Designing a Nanobody Against the Methyl-Viologen-Reducing Hydrogenase Delta Subunit

The target is the methyl-viologen-reducing hydrogenase delta subunit from Bacillota.

Target sequence: MNNQNSFEPKLVVFCCENSGLLAAEQAGKMQLCYPDRVDLIKLPCAGKIDVIYFLKALEKGADGAILLACHQENCRFLKGNSRAGQRVVQVKKMLKEIGIEEERVGIYYIAGNMGHEFVEIVRGMYDKLREMGPNPGKVIK

Starting nanobody, numbered sequentially along its chain: QVQLQESGGGLVQPGGSLRLSCAASGSVSGILVEGWYRQPPGKQREWVATIEKDDKIYYADSVKGRFAISRDNAKNTVYLQMNDLKPEDTAVYYCNAWQIGVQSWGQGTQVTVSS

This is the structural model for those sequences.
């Protein structure tokens, strides 16, 4: 362990209160399993996501960060979903400029009653991060 | 900018060993993270091992215990010692170096594990 560490990705998941967070709660009620190193962070809505939230998560050691937003059909703020998508695109461009894989961030759309989809998204992203390896940016601090 | 040159690939039987080398030249003082990736036939490139500037080391689960990454700072060279090779280790192996704002990749070296 002193000079050799297992790589278990750390994933931060920003959850819209009306969709992603409800789906996460549904997954918990259904006793569905997903990796231990997933941190869920509540947001009032997807439109409150900020580029800095993604960057701070990666700076603090996350290997990836995703946003689970309202499905377009169920979004209370028609432009909030679109704005969130645009901010994720902006984060991806910023990551590319500093030589970090764009795929470490993303946005997914989910309804609040979709516990299985929550787990599929989280497990899929976790597996993707295992293939990408450690976030190189975390060495900067 | 950094140039990376891999060497050491080849054909080996299952259970055999190979040592890959990755020599770095150019603006090497800015390198913070180095590592090895591989691309198996018909699959996407996947991470294998990482060595950080402070010598912290990580391995993919599929190679842990069999592969060892190391670095010779005097030669600006990173090595991947591959032991107990299996057919599923067959791939083009790429070395990688990360500096703030830049990822650099080598050209790749073929490793084939077959009887």

All structures and binding outcomes here are computational predictions, with no experimental measurements behind them.

1. With Glu52→Val in CDR2, the binder likely ranks below the starting design. Glu52 rests against target Val139, so a hydrophobic replacement might seem a natural partner, but the mutant cannot be placed reliably on the target. The reach or charge of glutamate may matter more than a hydrophobic match. Glu52 stays.

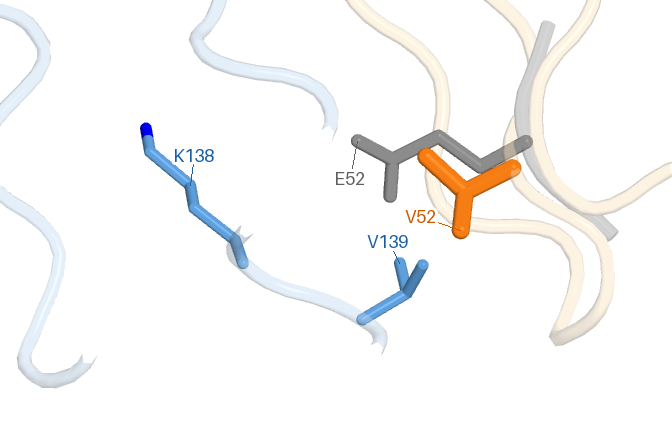
The binder's Glu52→Val swap near target Lys138 and Val139, with the old side chain gray, the new one orange and target residues blue. These views use one predicted model apiece and draw its polar contacts as dashes; a bond that most other predictions lack is treated as absent in the text.

2. The Val102→Tyr mutant is predicted to keep about the binding strength of the starting design. This CDR3 valine only grazes target Ile98, and the much larger tyrosine does no more. The position appears to be peripheral, where an added ring finds little to cover. The swap is not kept.

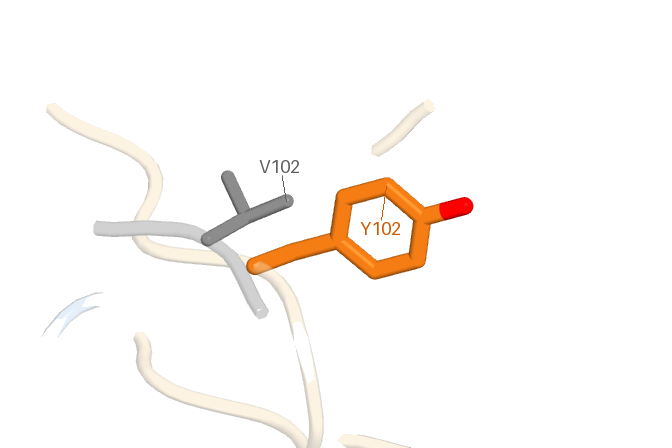
The binder's Val102→Tyr swap, with no target residue near enough to be drawn.

3. Given Tyr58→Leu in CDR2 and Gly101→Glu in CDR3, predicted binding drops sharply. Tyr58 lies against target Asn5, Phe7 and Pro134, while Gly101 just brushes target Glu97 and Ile98. The mutant has no dependable pose. Losing the ring could cost packing, and the new glutamate could repel target Glu97, but the two effects cannot be separated here. Both swaps are dropped.

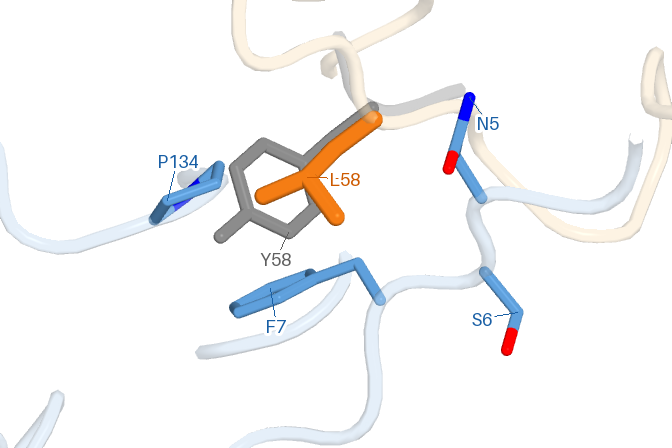
The binder's Tyr58→Leu swap beside target Asn5, Ser6, Phe7 and Pro134.

4. The mutant with Asp55→Val and Tyr59→His, both in CDR2, is modelled as roughly equivalent to the starting design. Asp55 skims target Asn3, whereas valine holds no consistent contact. Tyr59 leans on target Gln4, and histidine trades this for glancing contacts with target Asn5 and Phe7. These contacts near the tip of the target's N-terminus seem to contribute little. Neither swap is kept.

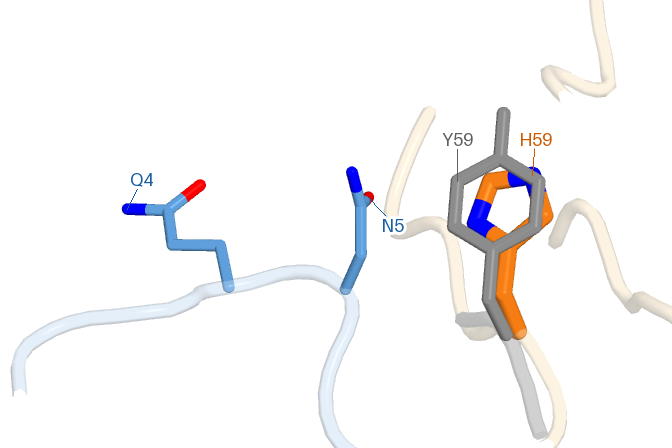
The binder's Tyr59→His swap with target Gln4 and Asn5.

5. With Leu32→Arg in CDR1 and Gly101→Ala in CDR3, the binder likely ranks above the starting design. Leu32 packs against target Val139, whereas arginine, a long hydrogen-bond donor, bonds to the backbone of target Lys138. Ala101 only grazes target Ile98. Elsewhere, binder Glu52 gains a salt bridge to target Lys138, and binder Glu52 and Lys53 settle against target Ile140. Binder Val33 and Glu52 leave target Val139, and binder Trp47 loses its backbone hydrogen bond with target Glu131. The new polar contacts plausibly outweigh these losses, though this mutant alone cannot credit either swap. It becomes the best design so far.

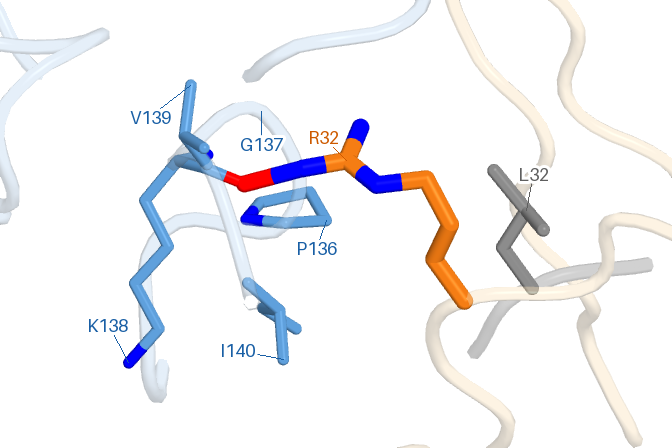
The binder's Leu32→Arg swap beside target Pro136 through Ile140.

6. The modelled interaction of the Glu52→Ile mutant is far weaker than that of the best design so far. Glu52 now pairs with target Lys138 and rests on target Ile140. Isoleucine cannot form that salt bridge, and the mutant finds no convincing pose. As with valine, a branched hydrophobic side chain seems a poor substitute for the acid, and Glu52 is retained.

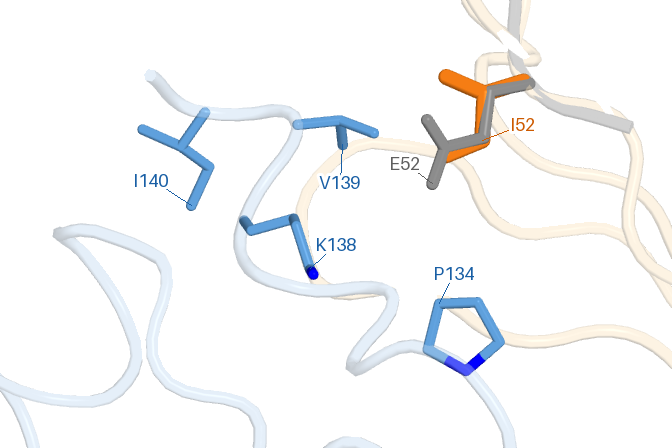
The binder's Glu52→Ile swap with target Pro134, Lys138, Val139 and Ile140.

7. Given Gln103→Lys in CDR3, computed binding drops. Glutamine lies against target Gly99 and hydrogen-bonds to its backbone. Lysine keeps both contacts and adds a salt bridge to target Glu101, while binder Lys53 loses touch with target Ile140. These contacts do not readily explain the decline, although exposed salt bridges often repay little of the cost of displacing water. The swap is set aside.

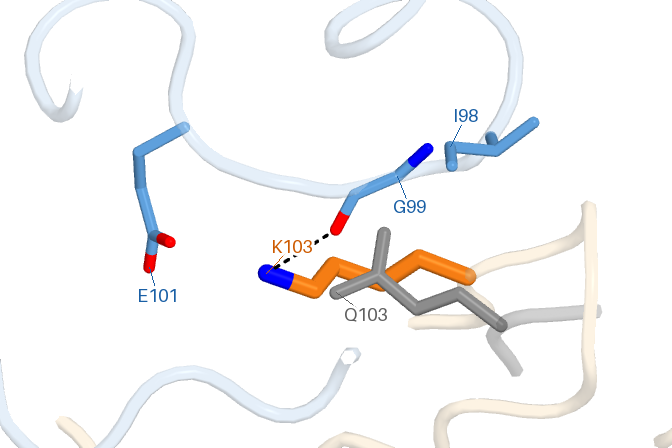
The binder's Gln103→Lys swap near target Ile98, Gly99 and Glu101.

8. The Tyr58→Glu mutant is predicted to be a severely compromised binder. Tyr58 sits against target Phe7 and Pro134, two rings that suit an aromatic partner. Glutamate would bring a charge to this nonpolar patch, and no reliable pose emerges. This single swap supports the idea that the ring matters, and Tyr58 stays.

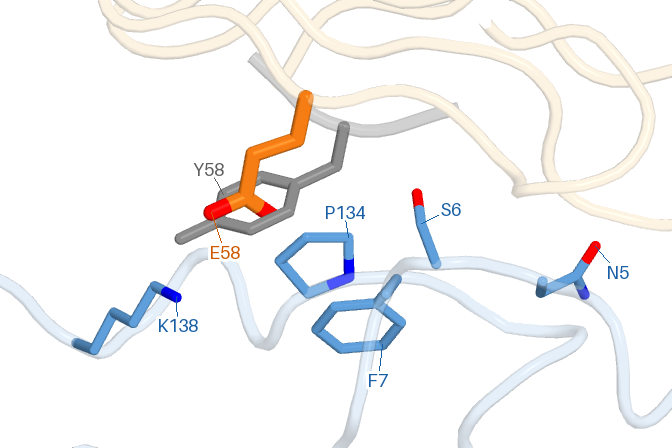
The binder's Tyr58→Glu swap with target Asn5, Ser6, Phe7, Pro134 and Lys138.

9. With Trp98→Ser in CDR3, the binder likely ranks far below the best design so far. The tryptophan spans two stretches of the target, touching Ile98, Gly99 and Ile100 in one and Pro136 in the other. Serine is presumably too small to bridge them, and the mutant's placement is uncertain. The swap is rejected.

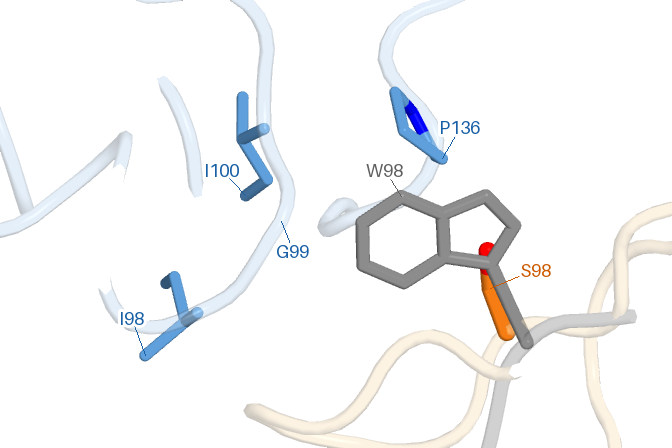
The binder's Trp98→Ser swap with target Ile98, Gly99, Ile100 and Pro136.

10. The interaction made by the Trp98→Ile mutant is expected to lose much of its strength against the best design so far. Isoleucine still offers a hydrophobic group to the patch around target Ile100 and Pro136, yet it too gives no trustworthy pose. Taken with serine, this suggests that the site needs the broad, flat indole ring. Trp98 stays.

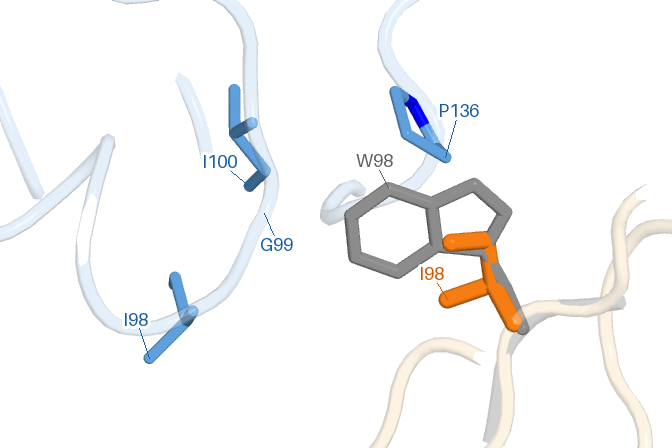
The Trp98→Ile mutant laid onto the earlier design's pose, with target Ile98, Gly99, Ile100 and Pro136.

11. Given Gln103→Met, predicted binding rises. Methionine gives up the hydrogen bond to the backbone of target Gly99, but still lies against that residue and also reaches target Pro136. Binder Lys53 loses contact with target Ile140, as does binder Trp98 with target Gly99. A flexible nonpolar chain appears to suit this glycine and proline surface better than glutamine or lysine does. This mutant becomes the best design so far.

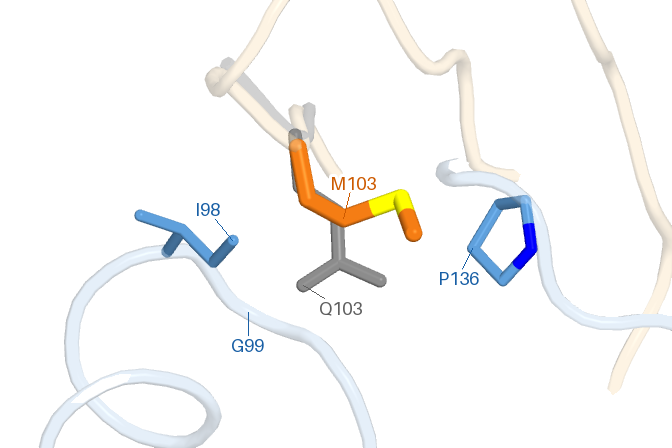
The binder's Gln103→Met swap beside target Ile98, Gly99 and Pro136.

12. The Glu52→Tyr mutant is modelled as a much poorer binder. Tyrosine lies against target Pro134 and Ile140 and hydrogen-bonds to the backbone of target Asn135. Binder Tyr58 also picks up target Asn5, and binder Trp98 bonds to the backbone of target Ile98. These additions apparently cannot replace the lost salt bridge to target Lys138. Valine, isoleucine and tyrosine all remove the negative charge, and all fare worse. Glu52 remains.

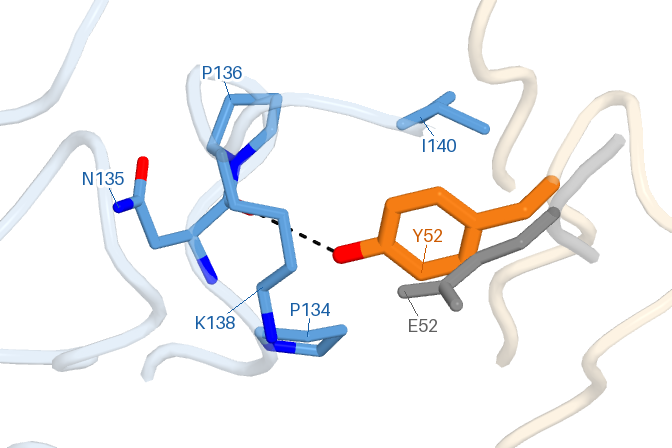
The binder's Glu52→Tyr swap with target Pro134, Asn135, Pro136, Lys138 and Ile140.

13. With Thr50→Ser in CDR2, the binder likely ranks far below the best design so far. Thr50 presses on target Pro134. Serine keeps the hydroxyl and lacks only a methyl group, yet the mutant has no well-defined pose. That methyl may fill space against the proline or steady the binder's own strand. Thr50 is retained.

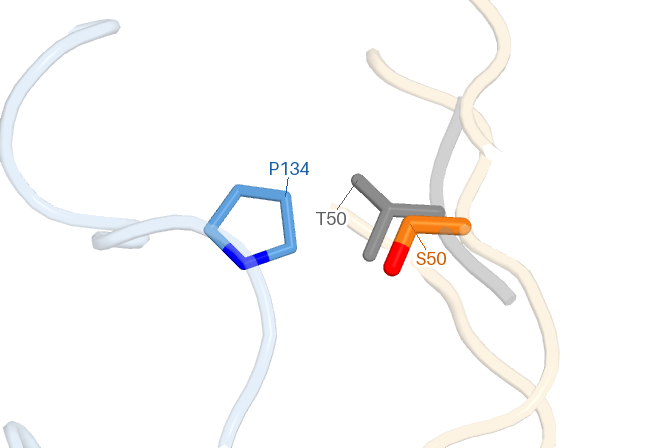
The binder's Thr50→Ser swap next to target Pro134.

14. The computed interaction of the Ala101→Gly mutant gains strength over the best design so far. Both residues merely brush target Ile98, so the contacts do not explain the gain, although glycine may let CDR3 adopt a more comfortable backbone shape. Since this swap restores the starting residue, it suggests that Arg32 drove the earlier joint improvement. The mutant becomes the best design so far.

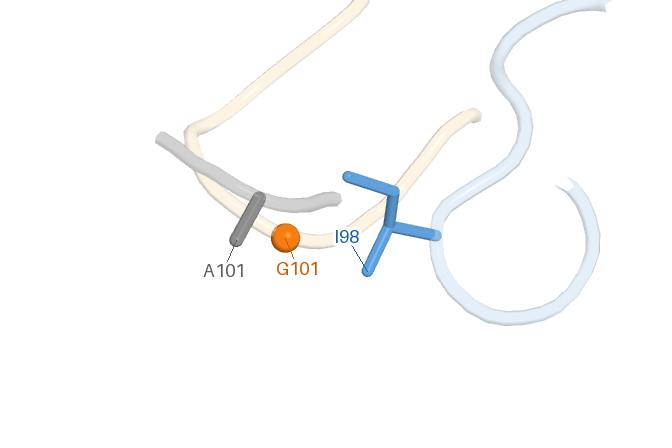
The binder's Ala101→Gly swap near target Ile98.

15. Given Val33→Leu in CDR1, predicted binding falls steeply. Valine sits against target Pro136, whereas the longer leucine keeps no stable target contact. Binder Arg32 gains a hydrogen bond to the backbone of target Pro136, but binder Lys64 comes near the similarly charged target Arg130. The extra bulk may shift the binder into a poorer fit. Val33 stays.

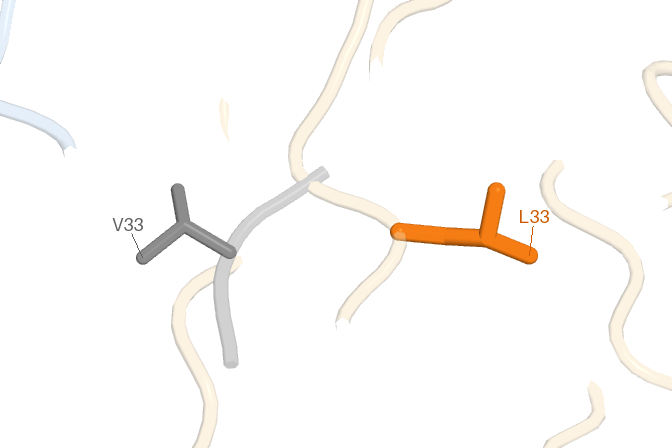
The Val33→Leu swap, with the old binder laid onto the new pose and no target residue near enough to be drawn.

The best design overall is mutant 14, which differs from the start by Leu32→Arg and Gln103→Met. It is predicted to bind far better than the starting design, with moderate confidence in its modelled interface.

Final sequence: QVQLQESGGGLVQPGGSLRLSCAASGSVSGIRVEGWYRQPPGKQREWVATIEKDDKIYYADSVKGRFAISRDNAKNTVYLQMNDLKPEDTAVYYCNAWQIGVMSWGQGTQVTVSS

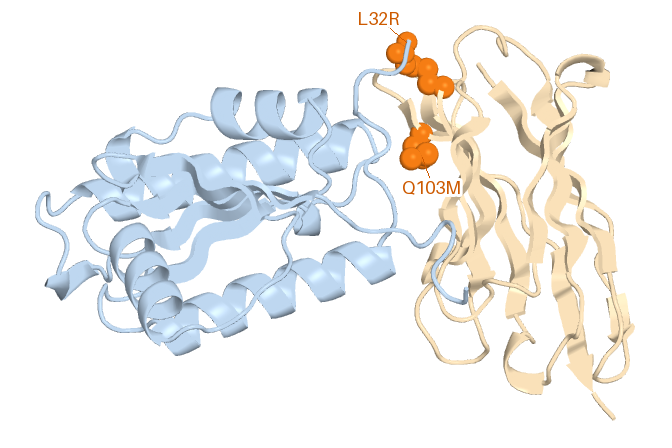
The whole final complex, with the target pale blue, the binder pale orange and the side chains from Leu32→Arg and Gln103→Met as orange spheres.

The predictions favor a binder that fits closely around target Pro134 and Pro136. Around Pro134, they favor aromatic Tyr58 and branched Thr50 on the binder, joined by framework Trp47, which was never swapped. Around Pro136, they favor the binder's compact Val33, broad Trp98 and flexible, nonpolar Met103. Target Lys138 calls for polar partners: an acid at binder position 52 for its charge and, probably, arginine at position 32, although that backbone hydrogen bond is not seen in the final model. Glycine is preferred to alanine at binder position 101. Binder Asp61 and Lys64 add untested polar contacts with target Arg130 and Ser6, respectively.

On the binder, the predictions argue against replacing the acid at 52 with a hydrophobic or aromatic residue, removing the rings at 58 or 98, trimming Thr50, enlarging Val33 or placing lysine at 103.